Side-chain edits at the interface of a nanobody and ribonuclease VapC

The nanobody covered a largely helical surface of ribonuclease VapC from Cyanobacteriota, where nonpolar side chains lay among glutamine, serine and threonine residues. All structures, gains, losses and neutral effects described here were computed rather than measured.

Target sequence: MKKALLDTNILSYFLRGELQVVTKLSEYQQFHSNLTFSILTYYEIKSGLLYKDAGKLLQQFEILANGSEILPLDLEIANVASIIYTDLRQRGLLITPIDLLIAASAIQHDCVLITANIKHFQNIFNLEYDNWAAPPLS

Starting nanobody: EVQLVESGGGLVQPGRSLTLSCAASGSSSDDYYNGWYRQAPGKQRELVAAILRDSTLYADSVKGRFTISRDNAKNSIYLQMNSLRPEDTALYYCARLNIFRLSGYYWGQGTQVTVSS

Predicted structure:
């Protein structure tokens, strides 16, 4: 099972105990001992929890984050992001800077981006993605 | 450290019922993911049912026939299996995960369920 980079909405589903996501994460953990997400995802979750004054959930998130691999931004990711930016802008498909940098982080670290918003990422060349929050096929 | 012990398996005729039990050692918590998995000979282990807090999830092949439940006072997880079919024949495993400390994923030894005439 390939290394995954979890985006903000997937981690939010996990923290709320959404069984589809928790089940996928439990399967992933049989192959990878740590979760991996971007420092941008850490920022988005922590800032949201602080704004809502959700102290218990923030403490639970910090425990999870302490056992996780949190990828910093660096010059290599910025270079990858600049290439993605130029391509998407030229095609009229530009996404938010945070999503763009998260996608660049997934590419640079050879990860599958796990997101519930696949439409945000589907036009990025060389990006692998999946949605762990999708319902089972009927 | 958690130990899981399954019980309640056996040989039954098609259409009958069984209840599987999973006794856990250690503390009980609503933050534990608990699941029942099964593995038939020559097949991969598959999820049967899961429970976390107030939510449950079932494999399509068992919906409407199987019910997962939890008793926190007894630190136990149950699988009620009704209308058993030969396809339900498998080794059934209980699993537990603390969703905030992902290094604590635990499995039982399994209990055999055989459905045949």
């Amino acid at each position: 099972m390939k290394k995954a980079l979890l985006d903000t909405n997937i981690l939010s589903y996990f923290l709320r105990g959404e069984l589809q996501v928790v089940t996928k994460l439990s399967e992933y953990q049989q192959f990878h001992s740590n979760l991996t997400f971007s420092i941008l995802t850490y920022y988005e979750i922590k800032s949201g929890l602080l704004y809502k004054d959700a102290g218990k959930l923030l403490q639970q998130f910090e425990i999870l984050a302490n056992g996780s691999e949190i990828l910093p931004l660096d010059l290599e990711i910025a270079n990858v992001a600049s290439i993605i930016y130029t391509d998407l802008r030229q095609r009229g498909l530009l996404i938010t800077p945070i999503d763009l940098l998260i996608a660049a982080s997934a590419i640079q670290h050879d990860c599958v981006l796990i997101t519930a918003n696949i439409k945000h990422f589907q036009n990025i060349f060389n990006l692998e993605y999946d949605n762990w929050a999708a319902p089972p096929l009927s | 450290e958690v130990q899981l012990v399954e019980s309640g398996g056996g040989l039954v005729q098609p259409g009958r019922s069984l209840t599987l039990s999973c006794a856990a050692s250690g503390s009980s918590s609503d933050d534990y993911y608990n699941g029942w998995y099964r593995q038939a000979p020559g097949k991969q282990r598959e999820l049967v049912a899961a429970i976390l807090r107030d939510s449950t999830l079932y494999a399509d092949s068992v919906k409407g026939r199987f019910t997962i439940s939890r008793d926190n006072a007894k630190n136990s997880i149950y699988l009620q299996m009704n209308s058993l079919r030969p396809e339900d024949t498998a080794l059934y495993y209980c699993a537990r995960l603390n969703i905030f400390r992902l290094s604590g994923y635990y499995w039982g030894q399994g209990t055999q369920v055989t459905v045949s005439s």

Numbering ran sequentially along each chain, without an antibody scheme. Initially, the binder's CDR1 and CDR2 loops gathered mainly around target L19 and V22, while CDR3 extended from target S26 to I63 and L64.

Introduced into the starting design, Y105V produced a large predicted gain in binding. The CDR3 tyrosine had rested against target S26 and Q30, whereas valine kept only S26. Binder Y33 gained a hydrogen bond to target T23 and binder L102 reached target L25, suggesting that the smaller residue allowed closer seating. This variant became the current lead.

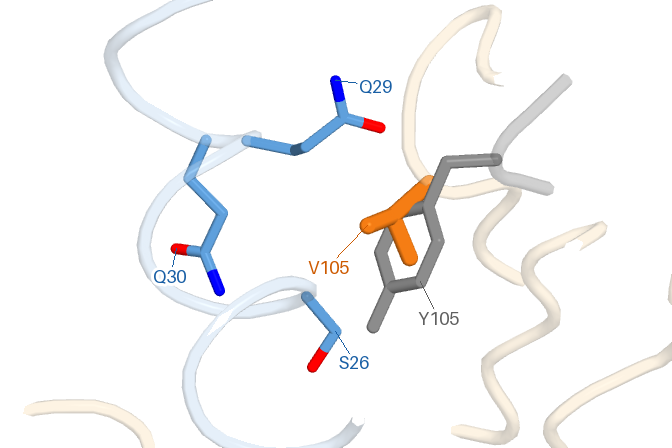
Y105V beside target S26, Q29 and Q30, with the old side chain gray, the new one orange and target residues blue. Each close-up shows one of several predicted models, with close polar atoms joined by dashes; a bond that most other predictions lack is treated as absent in the text.

For L52H, the computed change was a sharp decrease in binding. The CDR2 leucine had lain against target G17 and V22, and with histidine the binder could not be placed reliably. A polar ring probably suited this nonpolar patch poorly.

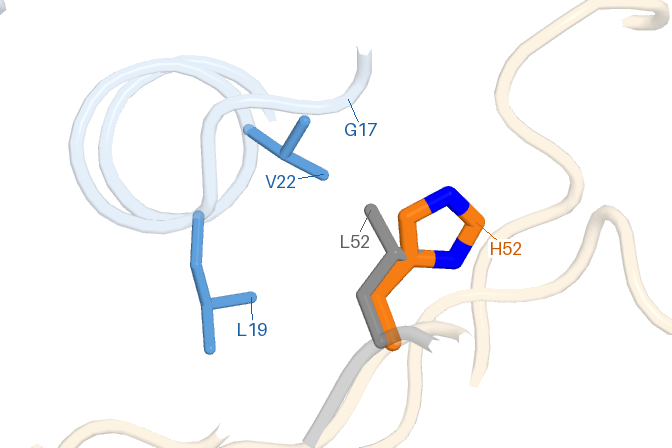
L52H with target G17, L19 and V22.

With G104L in place, the binder was predicted to underperform the current lead. The CDR3 glycine had only grazed target Q29. Leucine reached target S33, but binder L102 lost target L25, so the added bulk may have displaced the loop.

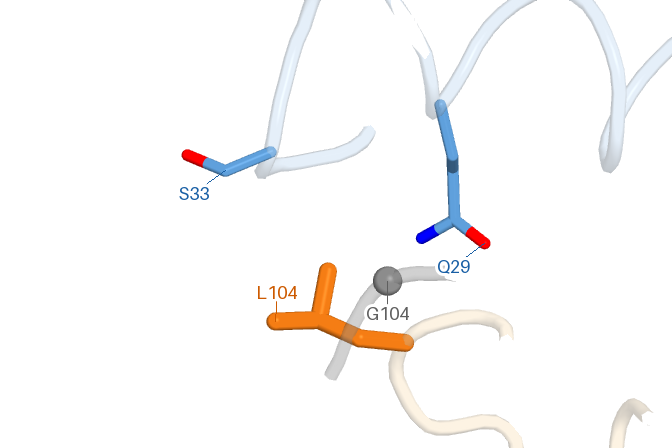
G104L with target Q29 and S33.

L57H moved predicted binding neither up nor down appreciably. In CDR2, leucine had touched target L19, Q20 and T23; histidine retained only L19, and binder Y33 lost its hydrogen bond to target T23. Those lost contacts appeared dispensable, but the edit was not carried forward.

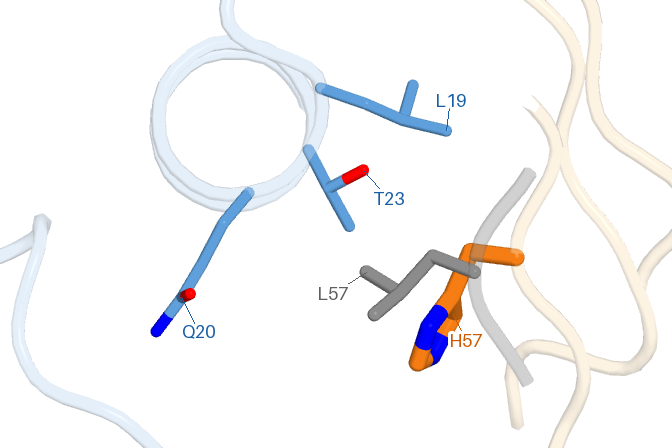
L57H with target L19, Q20 and T23.

According to the model, A50Q probably impaired recognition severely. The CDR2 alanine had sat against target L19, and the variant had no dependable binding orientation. There was presumably too little room for a longer, polar side chain.

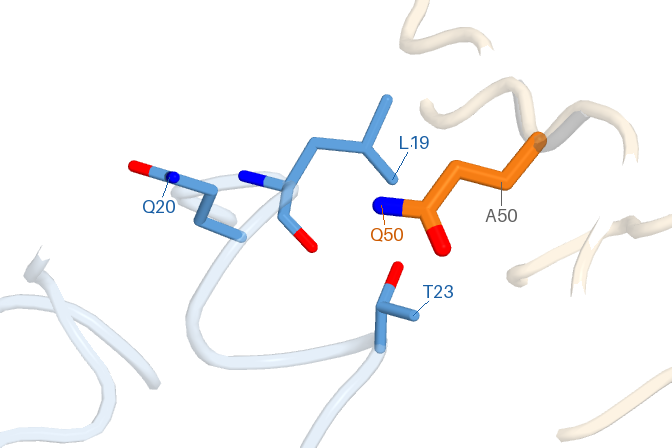
A50Q overlaid on the earlier pose, with target L19, Q20 and T23.

Introduced into the current lead, L97I produced a large loss in predicted binding. Both side chains contacted target S26 from CDR3, so the contacts did not explain the result. Branching next to the backbone may have fitted poorly.

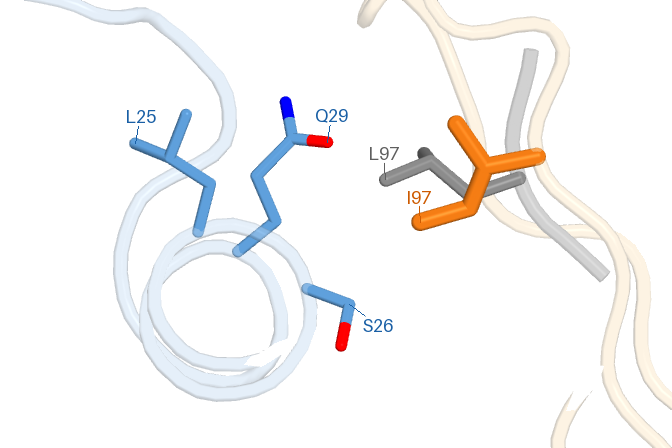
L97I with target L25, S26 and Q29.

For L97F, computed binding increased. Phenylalanine kept leucine's contact with target S26 and added V22 and L25, its broad ring apparently covering nonpolar helix surface beyond the reach of leucine or isoleucine. The edit joined Y105V in the current lead.

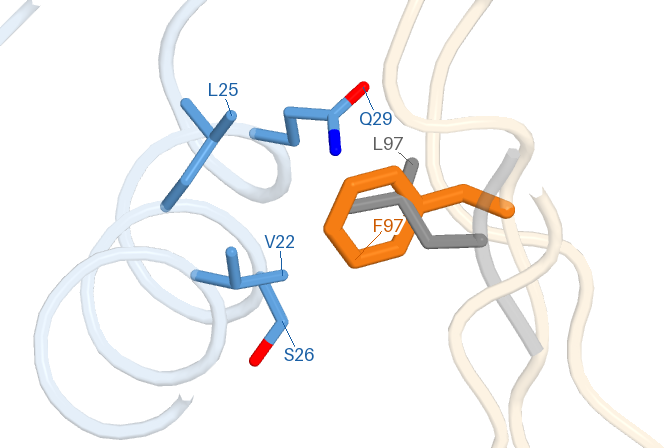
L97F with target V22, L25, S26 and Q29.

With L102P in CDR3, the binder roughly matched the current lead in predicted binding. Proline preserved the contacts with target L25, L35 and L64, adding F14 and a backbone hydrogen bond to Q29. These additions brought no evident benefit, and leucine was retained.

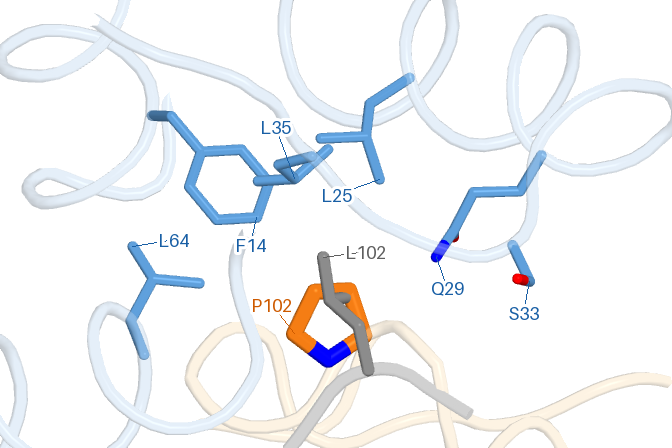
L102P with target F14, L25, Q29, S33, L35 and L64.

S103Q shifted predicted binding upward. Serine and glutamine each made only glancing contact with target Q29, leaving the gain unexplained, although an effect on CDR3 conformation was possible. The edit was added to the current lead.

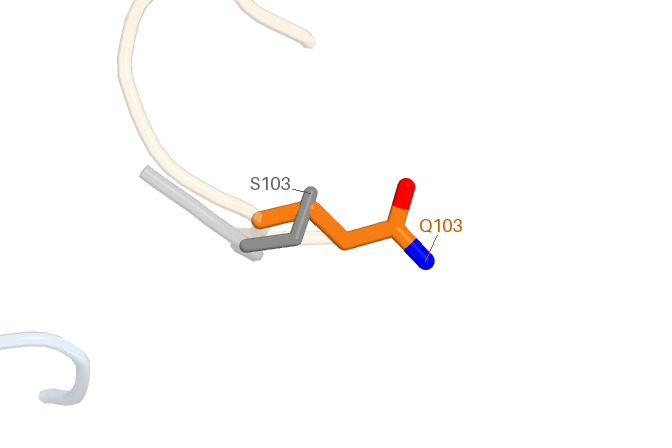
S103Q, with no target residue near enough to be drawn.

In the model, L52D probably weakened recognition greatly. Leucine had covered target G17, L19 and V22, while the aspartate variant yielded no trustworthy arrangement of the complex. Burying a charge is costly, and together with L52H this suggested a need for nonpolar packing here.

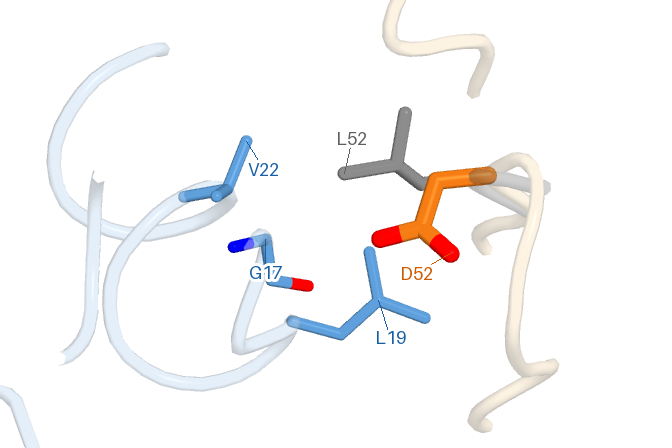
L52D overlaid on the earlier pose, with target G17, L19 and V22.

Placed in the current lead, R101P caused a large predicted loss of binding. The CDR3 arginine had leaned on target I63, which proline scarcely reached. Despite new hydrogen bonds from binder Y33 and R53, binder D31 lost its bond to target Q60, and binder L102 and V105 lost target L25 and Q29, respectively. Proline may have distorted the loop.

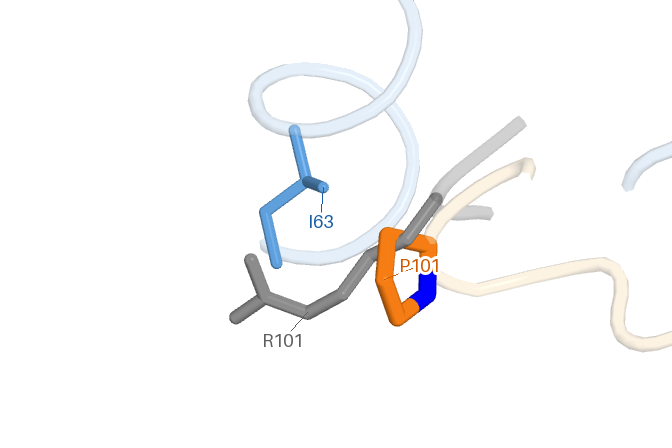
R101P with target I63.

The computed effect of F100L was a decrease in binding. The CDR3 phenylalanine had spanned target L15 and Q60, but leucine held only Q60. Among other shifts, binder D31 lost its hydrogen bond to that glutamine. The ring's reach toward L15 appeared useful.

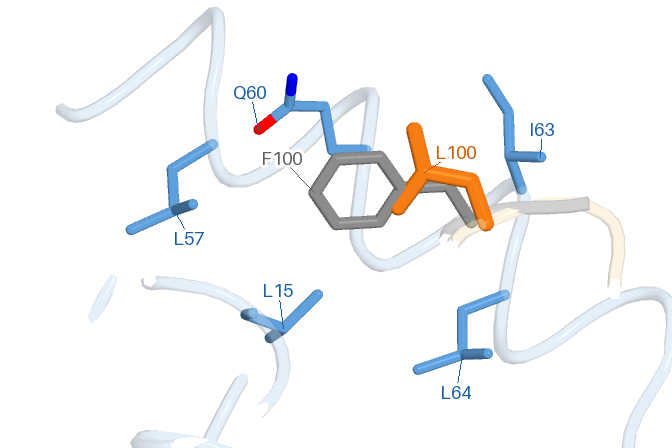
F100L with target L15, L57, Q60, I63 and L64.

Carrying F100V, the binder fell below the current lead in predicted binding. Valine kept target Q60 but traded L15 for I63, and hydrogen bonds from binder D31 and Y37 to target Q60 and S26 disappeared. Extra contacts by binder F97 and Y33 evidently did not compensate.

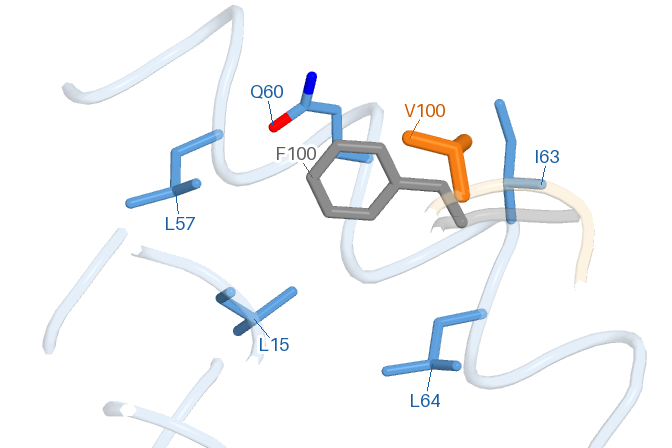
F100V with target L15, L57, Q60, I63 and L64.

F100I sent predicted binding steeply downward. Isoleucine likewise met target Q60 and I63 without reaching L15, and binder G104 lost its backbone hydrogen bond to target Q29. Every aliphatic replacement had forfeited L15, a plausible shared cause, though the contacts did not clearly explain why isoleucine fared worst.

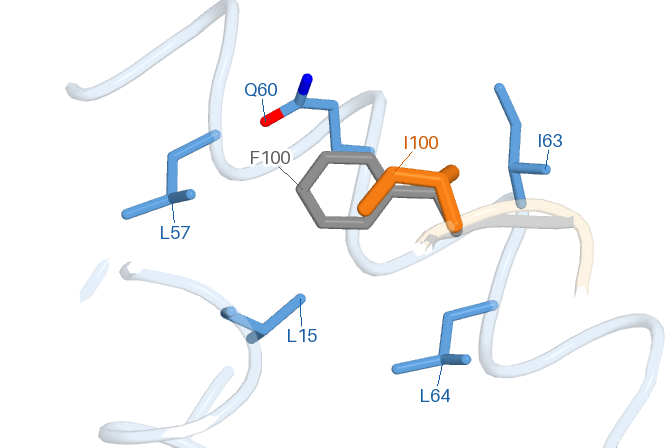
F100I with target L15, L57, Q60, I63 and L64.

As modelled, Y33S probably impaired recognition severely. The CDR1 tyrosine had stretched across target L19, V22 and T23, and with serine no bound position could be assigned with confidence. A small hydroxyl-bearing side chain presumably could not replace the ring's packing surface.

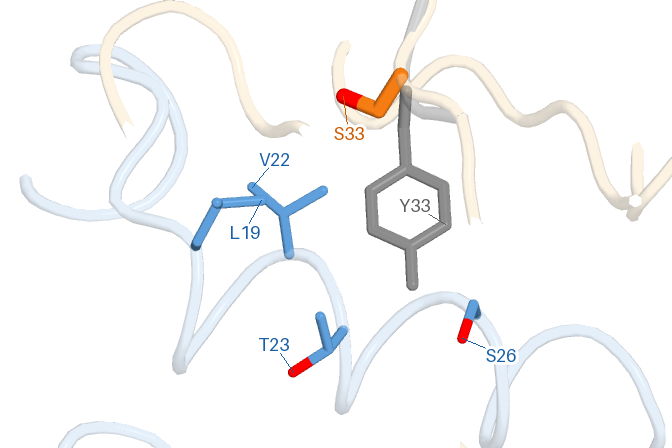
Y33S overlaid on the earlier pose, with target L19, V22, T23 and S26.

Introduced again, now alongside F97 and Q103, G104L produced a loss in predicted binding. Glycine's backbone had hydrogen-bonded to target Q29, whereas leucine made no persistent contact. Some contacts formed elsewhere, but binder F97 and L102 both lost target L25. In both backgrounds, glycine's small size or flexibility seemed to suit the loop.

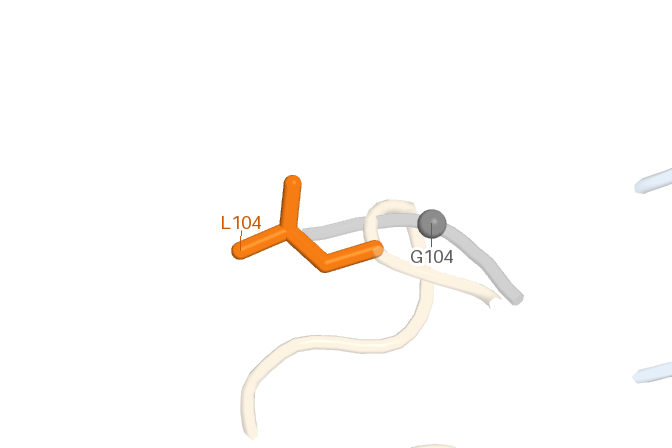
G104L with the old binder overlaid on the new pose and no target residue near enough to be drawn.

The best design combined Y105V, L97F and S103Q. Its interface was modelled with confidence, and it was predicted to bind far better than the starting nanobody.

Final sequence: EVQLVESGGGLVQPGRSLTLSCAASGSSSDDYYNGWYRQAPGKQRELVAAILRDSTLYADSVKGRFTISRDNAKNSIYLQMNSLRPEDTALYYCARFNIFRLQGVYWGQGTQVTVSS

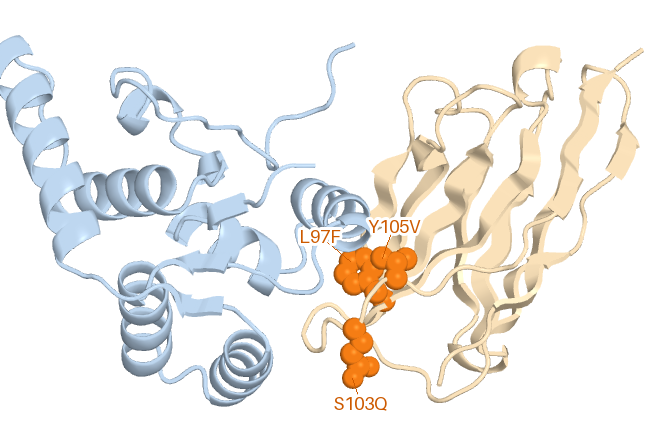
The final complex, with the target pale blue, the binder pale orange and side chains differing from the start as orange spheres.

Overall, the predictions favored close nonpolar packing around target L19 and V22, supplied by an aromatic residue at binder position 33, a small one at 50 and leucine at 52. In CDR3, they favored phenylalanine at 97 against target V22, L25 and S26, phenylalanine at 100 against target L15 and Q60, and a compact valine at 105. Glycine was preferred at 104, arginine at 101 and, for unclear reasons, glutamine at 103, while binder positions 57 and 102 tolerated histidine and proline, respectively. The predictions disfavored polar replacements at 50 and 52, removal of the rings at 33 and 100, isoleucine at 97, proline at 101 and bulk at 104.